# Mutating a minibinder against a DUF2218 domain-containing protein

The target is a DUF2218 domain-containing protein from Actinomycetes.

Target sequence: MAETWTARAAVATDAAERYAKQLAAHLGRRAEVREEPGGRRVVLGDGSCLLVAGDTVLELSAEAPSAESLERVQHVVGSHLERFGSRRELVVDWSGPTS

Starting binder: MSEEEKRRRAAELYRRFLEVVVREGRRLGMSEEEIRREVAFLEEMIEQKREAGYTPAEILDLLAFFADDIIERASPESLAEFRELERRAQEVDQ

Structure prediction before any mutation:
Amino acid sequence: MAETWTARAAVATDAAERYAKQLAAHLGRRAEVREEPGGRRVVLGDGSCLLVAGDTVLELSAEAPSAESLERVQHVVGSHLERFGSRRELVVDWSGPTS
Amino acid sequence: MSEEEKRRRAAELYRRFLEVVVREGRRLGMSEEEIRREVAFLEEMIEQKREAGYTPAEILDLLAFFADDIIERASPESLAEFRELERRAQEVDQ
């Protein structure tokens, strides 16, 4: 049975679009970035993360075919995003993984 | 050391870091446009973090984090330069 592992985070910020652009531009140097109607999808190995910028929140929706791949997506996206923010301005708390 | 002198020394460290990034980018075959975009990104980050009160050592750590693609592939000589710049930034912090 094929599995899809997912995790999401809602990152509180009033600069969601700017951070989404920065994250996609930086990661896009080594990874595919797809522009989608709902946002930007960064492809990381066999997984990906969809970045959707709202007015006061940056929504992160990560998915992968295994828990190990999902953890890698969560780590890459989360660590980069937190460092784009000022000291502890951006906190990424994942609600997964779930399958 | 006065705060003005610390700022001048830190600026010199950032400039040198970016110079090594440019040199390594060329050696690794990056186009001039790719190098320009990398430098512009790092310059923007330096200014943002400086304004947010980050110390020179903290800023150098972030530069290394975001330039990791280049640093991982750097020549031994350039890697030594990156390490020395980080060490000097810690000295400015003190």
């Amino acid at each position: 049975m094929a599995e899809t592992w997912t995790a999401r985070a809602a990152v509180a910020t009033d600069a969601a679009e700017r951070y989404a652009k920065q994250l996609a531009a930086h990661l896009g140097r080594r990874a595919e970035v797809r522009e989608e109607p709902g946002g930007r999808r960064v492809v990381l190995g066999d997984g990906s993360c969809l970045l959707v910028a709202g007015d006061t929140v940056l929504e992160l929706s990560a998915e992968a075919p295994s828990a190990e791949s999902l953890e890698r997506v969560q780590h890459v996206v989360g660590s980069h995003l937190e460092r784009f923010g000022s000291r502890r301005e951006l906190v990424v708390d994942w609600s997964g993984p779930t399958s | 050391m006065s705060e003005e002198e610390k700022r001048r020394r830190a600026a010199e460290l950032y400039r040198r870091f970016l110079e090594v990034v440019v040199r390594e980018g060329r050696r690794l075959g990056m186009s001039e446009e790719e190098i320009r975009r990398e430098v512009a990104f790092l310059e923007e980050m330096i200014e943002q973090k400086r304004e947010a009160g980050y110390t020179p050592a903290e800023i150098l750590d972030l530069l290394a984090f975001f330039a990791d693609d280049i640093i991982e592939r750097a020549s031994p000589e350039s890697l030594a330069e990156f390490r020395e710049l980080e060490r000097r930034a810690q000295e400015v912090d003190q």

Every structure and binding effect here is computed; none has been measured.

## Step 1: threonine in place of Lys49

Lys49, on the binder's second helix, hydrogen-bonds to the backbone of target Arg83, Phe84 and Gly85. Keep or toss this mutation?

Result: Toss; predicted binding worsens. No reliable binding arrangement emerges, perhaps because threonine cannot reach that backbone.

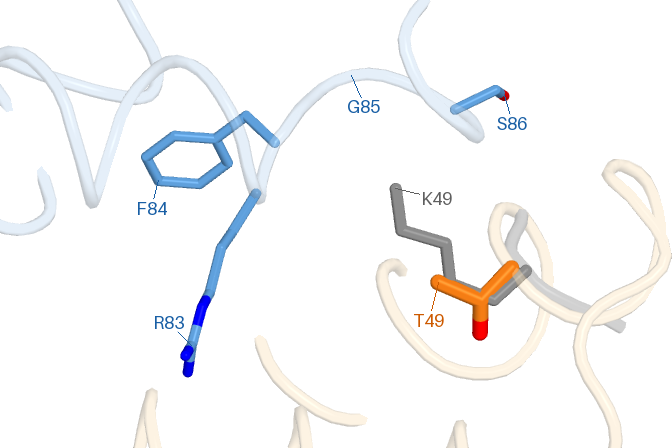
Threonine (orange) in place of Lys49 (gray), overlaid on the earlier pose beside target Arg83, Phe84, Gly85 and Ser86 (blue). Here and below, any dashes link polar atoms that lie close in one sampled model; only those that persist from model to model count as bonds in the text.

## Step 2: tryptophan in place of Gln48

Neighboring Gln48 only grazes target Arg18 and Gln22. Will tryptophan let the binder engage more strongly?

Result: Yes, far more strongly, by prediction, and this becomes the running best. Trp48 lies against target Arg18, Tyr19 and Gln22, its broad ring probably burying surface that glutamine leaves exposed.

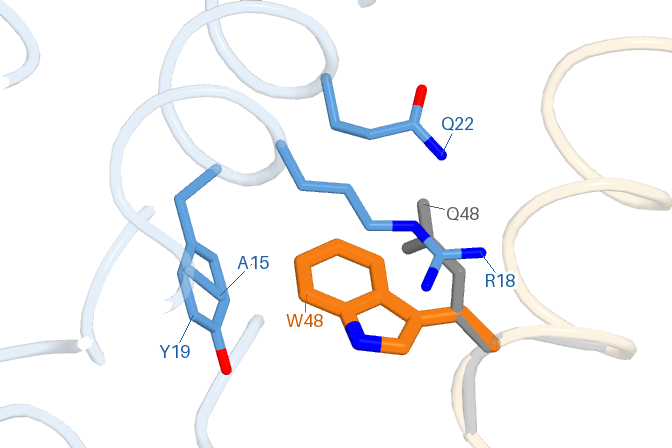
Tryptophan in place of Gln48, with the old binder overlaid on the new pose, near target Arg18, Tyr19 and Gln22.

## Step 3: leucine in place of Ile35 and Met45, histidine in place of Phe41, aspartate in place of Trp48

Along helix 2, Phe41 touches target Gln22, His26, Arg29 and Phe84. Binder Met45 also meets Phe84, Trp48 covers its patch, and Ile35 has no stable partner. Does this variant lose affinity?

Result: Yes, much predicted affinity is lost. Binder His41 retains target His26 and Phe84, Leu45 disengages, and Asp48 only hydrogen-bonds to target Gln22. Losing tryptophan is a plausible cause, though not isolated here.

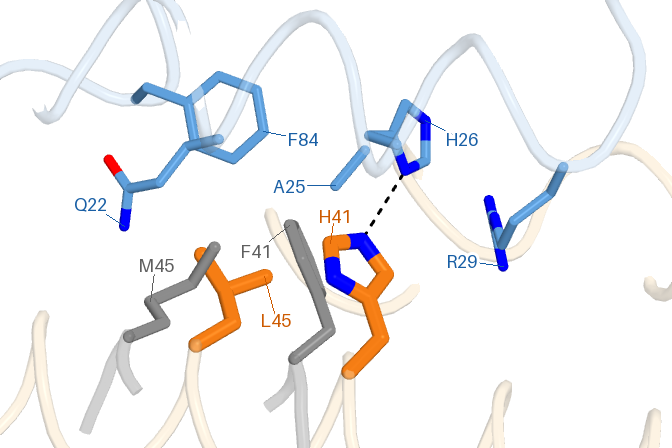
Histidine in place of Phe41 and leucine in place of Met45, near target His26 and Phe84.

## Step 4: tyrosine in place of Glu38, serine in place of Gly53, lysine in place of Glu58, leucine in place of Asp69

Binder Glu38, Glu58 and Asp69 form salt bridges with target Arg29, Arg87 and Arg30, respectively. The backbone of loop residue Gly53 also bonds to Arg87. Is binding impaired?

Result: Yes, modelled binding is impaired. The backbone bond survives, and Tyr38 and Leu69 rest against target arginines, but that probably cannot repay the lost salt bridges.

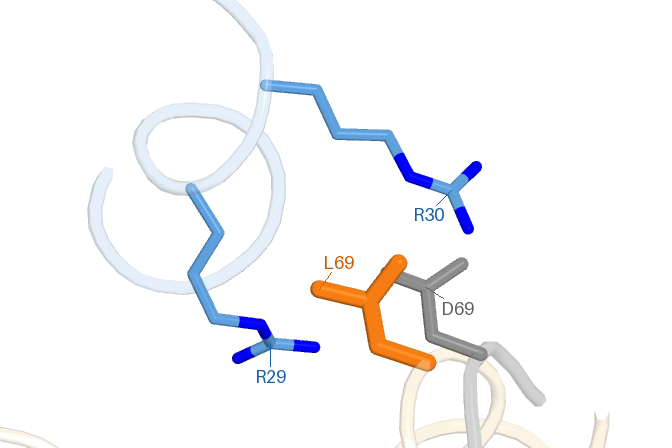
Leucine in place of Asp69, near target Arg29 and Arg30.

## Step 5: glutamate in place of Asp61, isoleucine in place of Leu62

On helix 3, Asp61 pairs with target Arg83 while Leu62 leans against it. Would this variant lose grip?

Result: No, its predicted grip stays about the same, and neither mutation is kept. Both contacts fade, possibly offset by a new hydrogen bond from binder Glu44 to target Gln22.

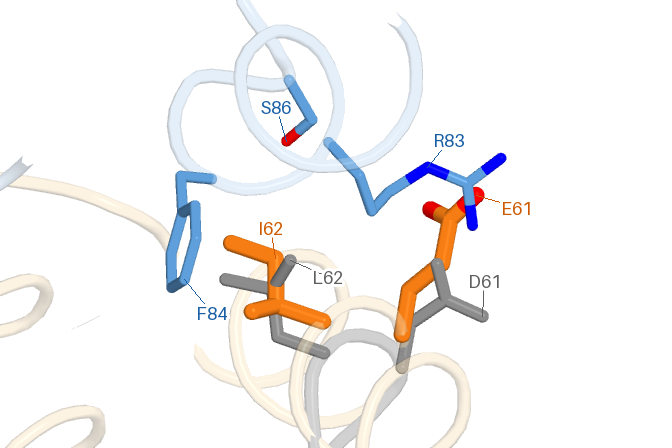
Glutamate in place of Asp61 and isoleucine in place of Leu62, near target Arg83, Phe84 and Ser86.

## Step 6: leucine in place of Phe41, isoleucine in place of Asp61

Phe41 spans target Gln22, His26, Arg29 and Phe84; binder Asp61 pairs with target Arg83. How does this variant stack up against the running best?

Result: Roughly level in predicted binding, so the running best stands. Leu41 touches target Ala25, and Ile61 has no lasting contact. A new salt bridge between binder Glu44 and target Lys21 may compensate.

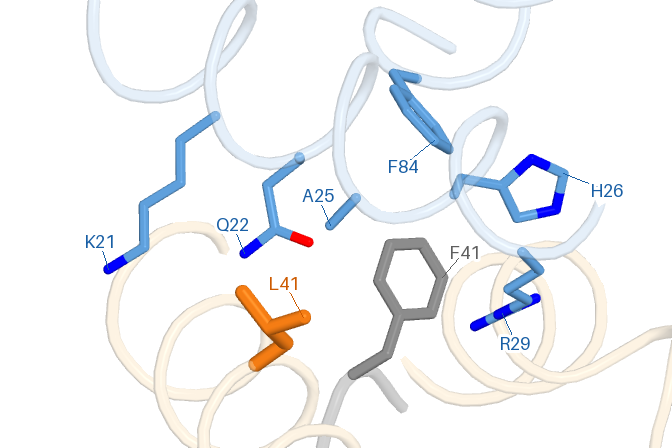
Leucine in place of Phe41, near target Gln22, Ala25 and His26.

## Step 7: alanine in place of Arg37, leucine in place of Tyr54, lysine in place of Glu58, tryptophan in place of Phe66

Arg37 skims target Arg29, while binder Tyr54 and Glu58 hold target Arg87. On helix 3, Phe66 nestles among target His26, His80, Arg83 and Phe84. Keep or toss?

Result: Toss; predicted binding worsens sharply, with no convincing complex. Lysine may repel target Arg87, and tryptophan may crowd its site.

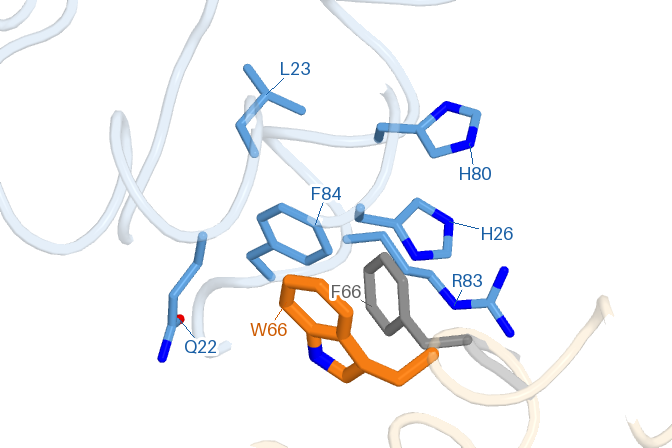
Tryptophan in place of Phe66, near target His26, His80, Arg83 and Phe84.

## Step 8: lysine in place of Phe65, methionine in place of Phe66, glutamate in place of Arg73, isoleucine in place of Leu85

Both phenylalanines touch target His80 and Arg83; binder Arg73 and Leu85 lack stable partners. Will the binder engage more strongly?

Result: No, less strongly, by prediction. Lys65 merely brushes target Arg83, and Met66 loses both target histidines. Reduced aromatic packing and a positive charge beside arginine are plausible causes.

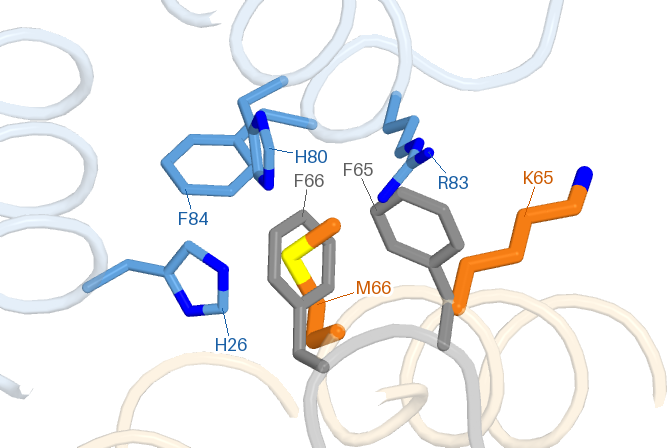
Lysine in place of Phe65 and methionine in place of Phe66, near target His80 and Arg83.

## Step 9: aspartate in place of Ala52, tyrosine in place of Phe65

Ala52, ending helix 2, hardly reaches target Arg87; binder Phe65 rests on target His80 and Arg83. Does this variant lose affinity?

Result: No, it gains predicted affinity and becomes the running best. Asp52 forms a salt bridge with target Arg88, while Tyr65 preserves the ring contacts. The charge pair may help, but neither mutation is tested alone.

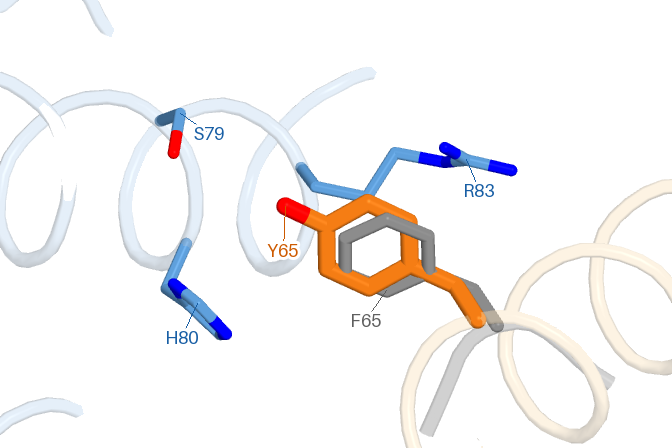
Tyrosine in place of Phe65, near target Ser79, His80 and Arg83.

## Step 10: glycine in place of Trp48

Trp48 covers target Arg18, Tyr19 and Gln22. Is binding impaired by glycine?

Result: Yes, predicted binding is severely impaired. Gly48 makes no lasting contact, and binder Glu51 loses its salt bridge to target Arg18. The ring looks like an anchor, and glycine may also destabilize the helix.

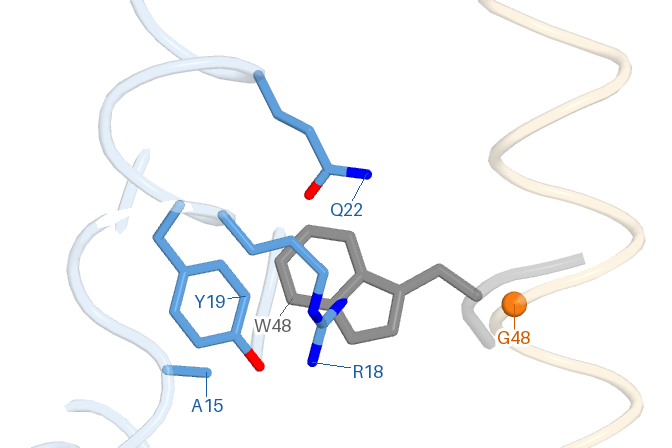
Glycine in place of Trp48, near target Arg18, Tyr19 and Gln22.

## Step 11: leucine in place of Met45

Met45 sits against target Phe84. If this variant were made, would it lose grip?

Result: No, its grip is expected to tighten, making it the running best. Leu45 keeps that contact, and binder Trp48 now reaches Phe84 too. Less flexible than methionine, leucine may organize packing around the tryptophan, which the step 3 variant lacks.

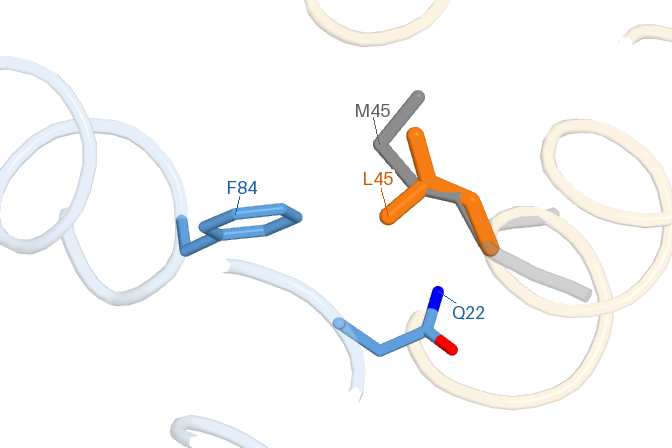
Leucine in place of Met45, near target Gln22 and Phe84.

## Step 12: leucine in place of Phe41

Phe41 now touches target Gln22, Ala25, His26 and Phe84. How does leucine stack up against the running best?

Result: Behind it on predicted binding. Leu41 keeps target Ala25 and bonds through its backbone to Gln22, but misses His26 and Phe84. Given step 6, the cost apparently depends on the surrounding sequence.

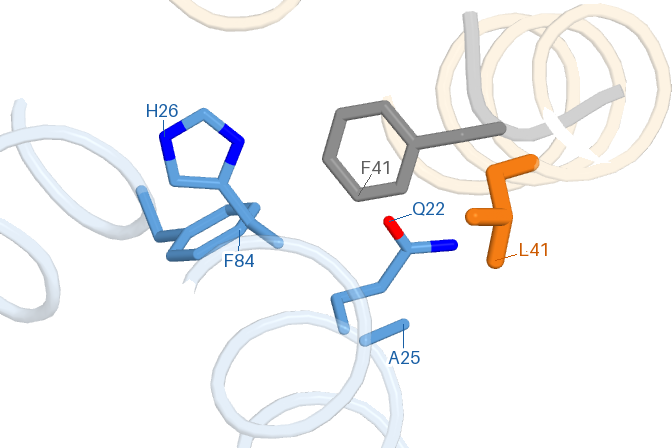
Leucine in place of Phe41, near target Gln22, Ala25, His26 and Phe84.

## Step 13: glutamine in place of Phe66

Phe66 presses against target His26, Arg83 and Phe84. Keep or toss?

Result: Toss; computed binding worsens. Of those partners, Gln66 retains only His26, and binder Phe41 loses target His26 and Phe84. The two binder rings may support each other.

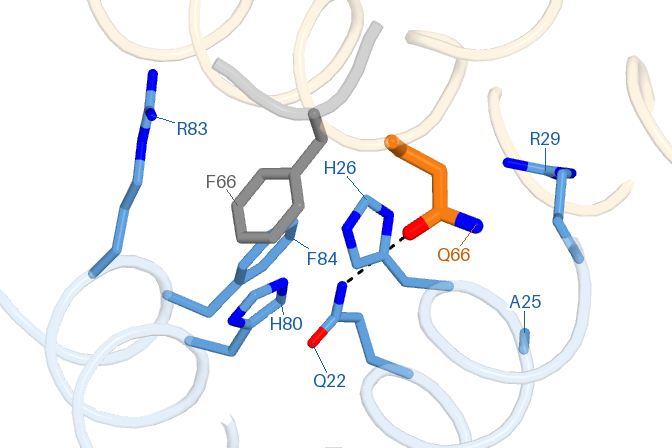
Glutamine in place of Phe66, near target His26, Arg83 and Phe84.

## Step 14: asparagine in place of Phe66

Again Phe66 starts against target His26, Arg83 and Phe84. Will asparagine let the binder engage more strongly?

Result: No, far less strongly, by prediction. Asn66 touches target Phe84 and bonds through its backbone to Arg29, but loses His26 and Arg83. This shorter amide probably fills the site poorly.

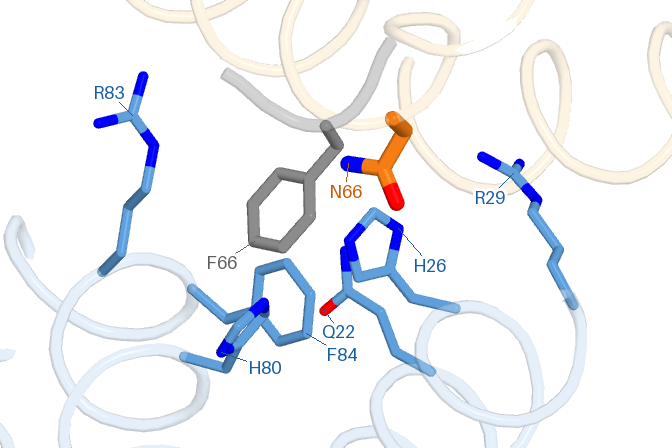
Asparagine in place of Phe66, near target His26, Arg29 and Phe84.

## Step 15: glutamine in place of Asp52, glutamate in place of Tyr65, tryptophan in place of Phe66, tyrosine in place of Asp69

Asp52 pairs with target Arg88, and Asp69 with target Arg29 and Arg30. Binder Tyr65 and Phe66 both contact target Arg83. Does this variant lose affinity?

Result: Yes, predicted affinity falls steeply, and the binder cannot be placed reliably. Removing salt bridges while reshaping the aromatic pair is probably too disruptive.

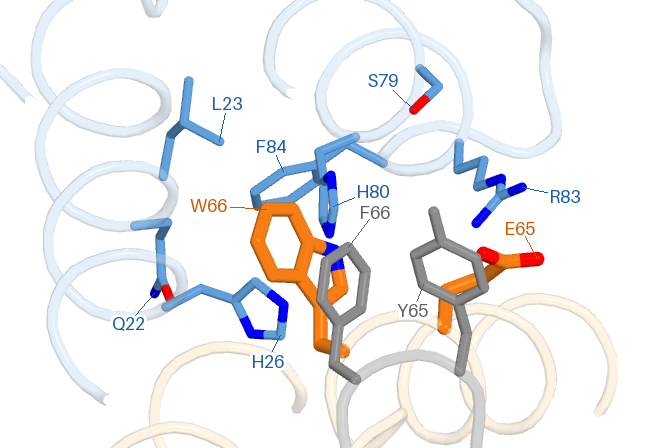
Glutamate in place of Tyr65 and tryptophan in place of Phe66, near target His26, His80 and Arg83.

## Step 16: serine in place of Tyr65

Tyr65 lies across target His80 and Arg83. Is binding impaired by serine?

Result: Yes, modelled binding is greatly impaired. Ser65 hydrogen-bonds to target Arg83 but loses the packing, suggesting that a hydroxyl cannot substitute for the ring.

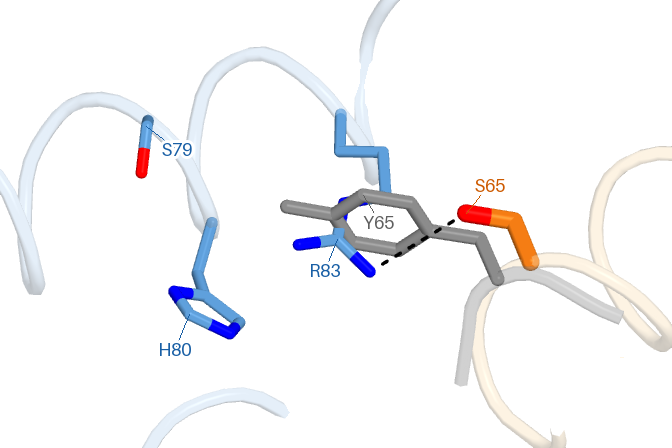
Serine in place of Tyr65, near target Ser79, His80 and Arg83.

## Step 17: tryptophan in place of Phe66

Phe66 sits among target His26, Arg83 and Phe84. With tryptophan as the only mutation, would the binder lose grip?

Result: Yes, its predicted grip loosens drastically. Trp66 trades target Arg83 for Gln22, and binder Phe41 loses target Phe84. The larger ring probably displaces its neighbors.

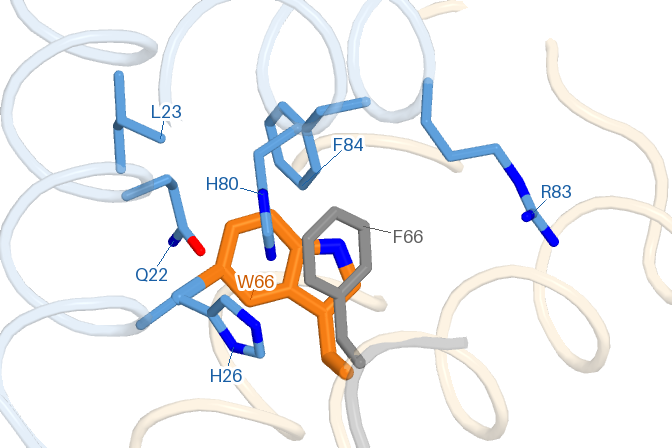
Tryptophan in place of Phe66, near target Gln22, His26 and Phe84.

## Step 18: proline in place of Glu38, leucine in place of Glu51, valine in place of Leu62, tyrosine in place of Phe66

Glu38 and Glu51 pair with target Arg29 and Arg18, respectively; binder Leu62 and Phe66 touch target Arg83. How does this variant compare with the running best?

Result: Far behind on predicted binding, with no dependable pose. Proline may distort helix 2, and both acids are gone, but individual effects cannot be separated.

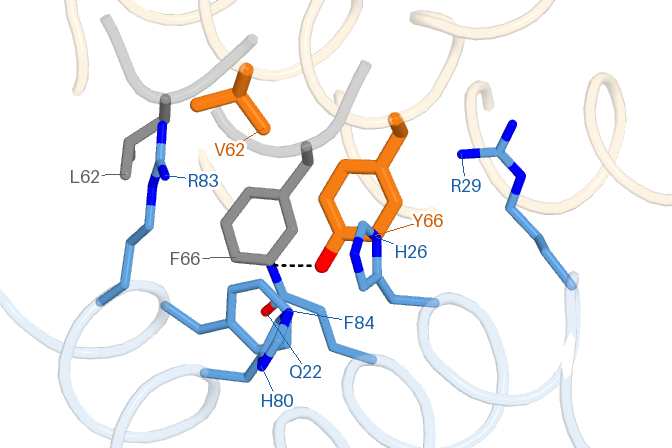
Valine in place of Leu62 and tyrosine in place of Phe66, near target His26, Arg83 and Phe84.

## Step 19: alanine in place of Val22 and Gly25, leucine in place of Phe41, glutamine in place of Phe66

Binder Val22 and Gly25, on helix 1, have no stable target partners. Both phenylalanines touch target His26 and Phe84. Keep or toss?

Result: Keep; predicted binding improves. Leu41 meets target Lys21 and Ala25, while Gln66 hydrogen-bonds to the side chain and backbone of target Gln22 and touches His26 and Phe84.

Each of these two mutations loses alone, so perhaps leucine makes room for glutamine to satisfy its polar groups. The alanines may adjust the binder's fold, though the contacts do not reveal their role.

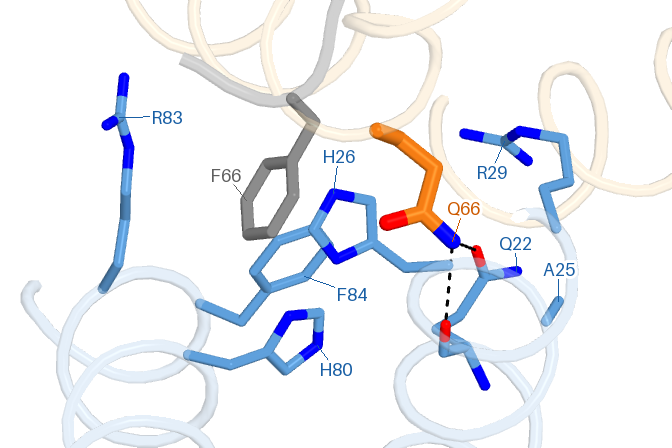
Glutamine in place of Phe66, near target Gln22, His26, Arg29 and Phe84.

## The final design

The overall best carries Ala22, Ala25, Leu41, Leu45, Trp48, Asp52, Tyr65 and Gln66, and is predicted to bind far better than the start.

Final binder: MSEEEKRRRAAELYRRFLEVVAREARRLGMSEEEIRREVALLEELIEWKREDGYTPAEILDLLAYQADDIIERASPESLAEFRELERRAQEVDQ

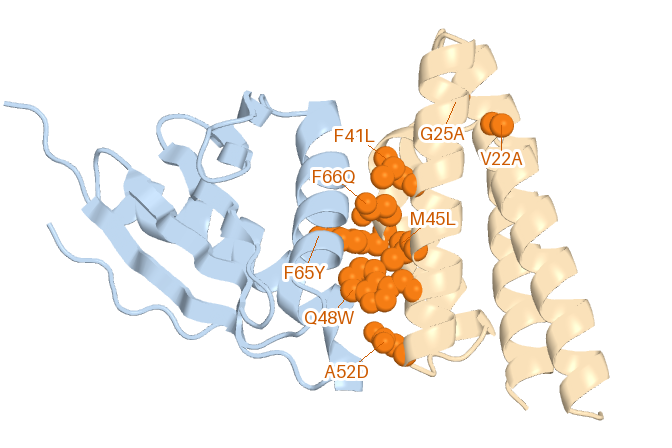
The final complex, with the target pale blue, the binder pale orange and mutated side chains as orange spheres.

## What this target wants

The predictions favor two aromatic anchors: tryptophan at binder position 48, against target Arg18, Tyr19 and Gln22, and tyrosine or phenylalanine at 65, against target His80 and Arg83. Between them, leucine at 45 suits target Phe84, and a long lysine at 49 reaches its backbone.

They also favor acids facing this arginine-rich surface. Binder Glu38, Glu51, Asp52, Glu58, Asp69 and Glu72 all form salt bridges, though their individual worth is untested.

Binder positions 41 and 66 are best chosen together: two phenylalanines or, better in prediction, leucine and glutamine alongside the helix 1 alanines. The predictions argue against tiny side chains at the anchors, tryptophan or asparagine at 66, and removing several interface acids at once.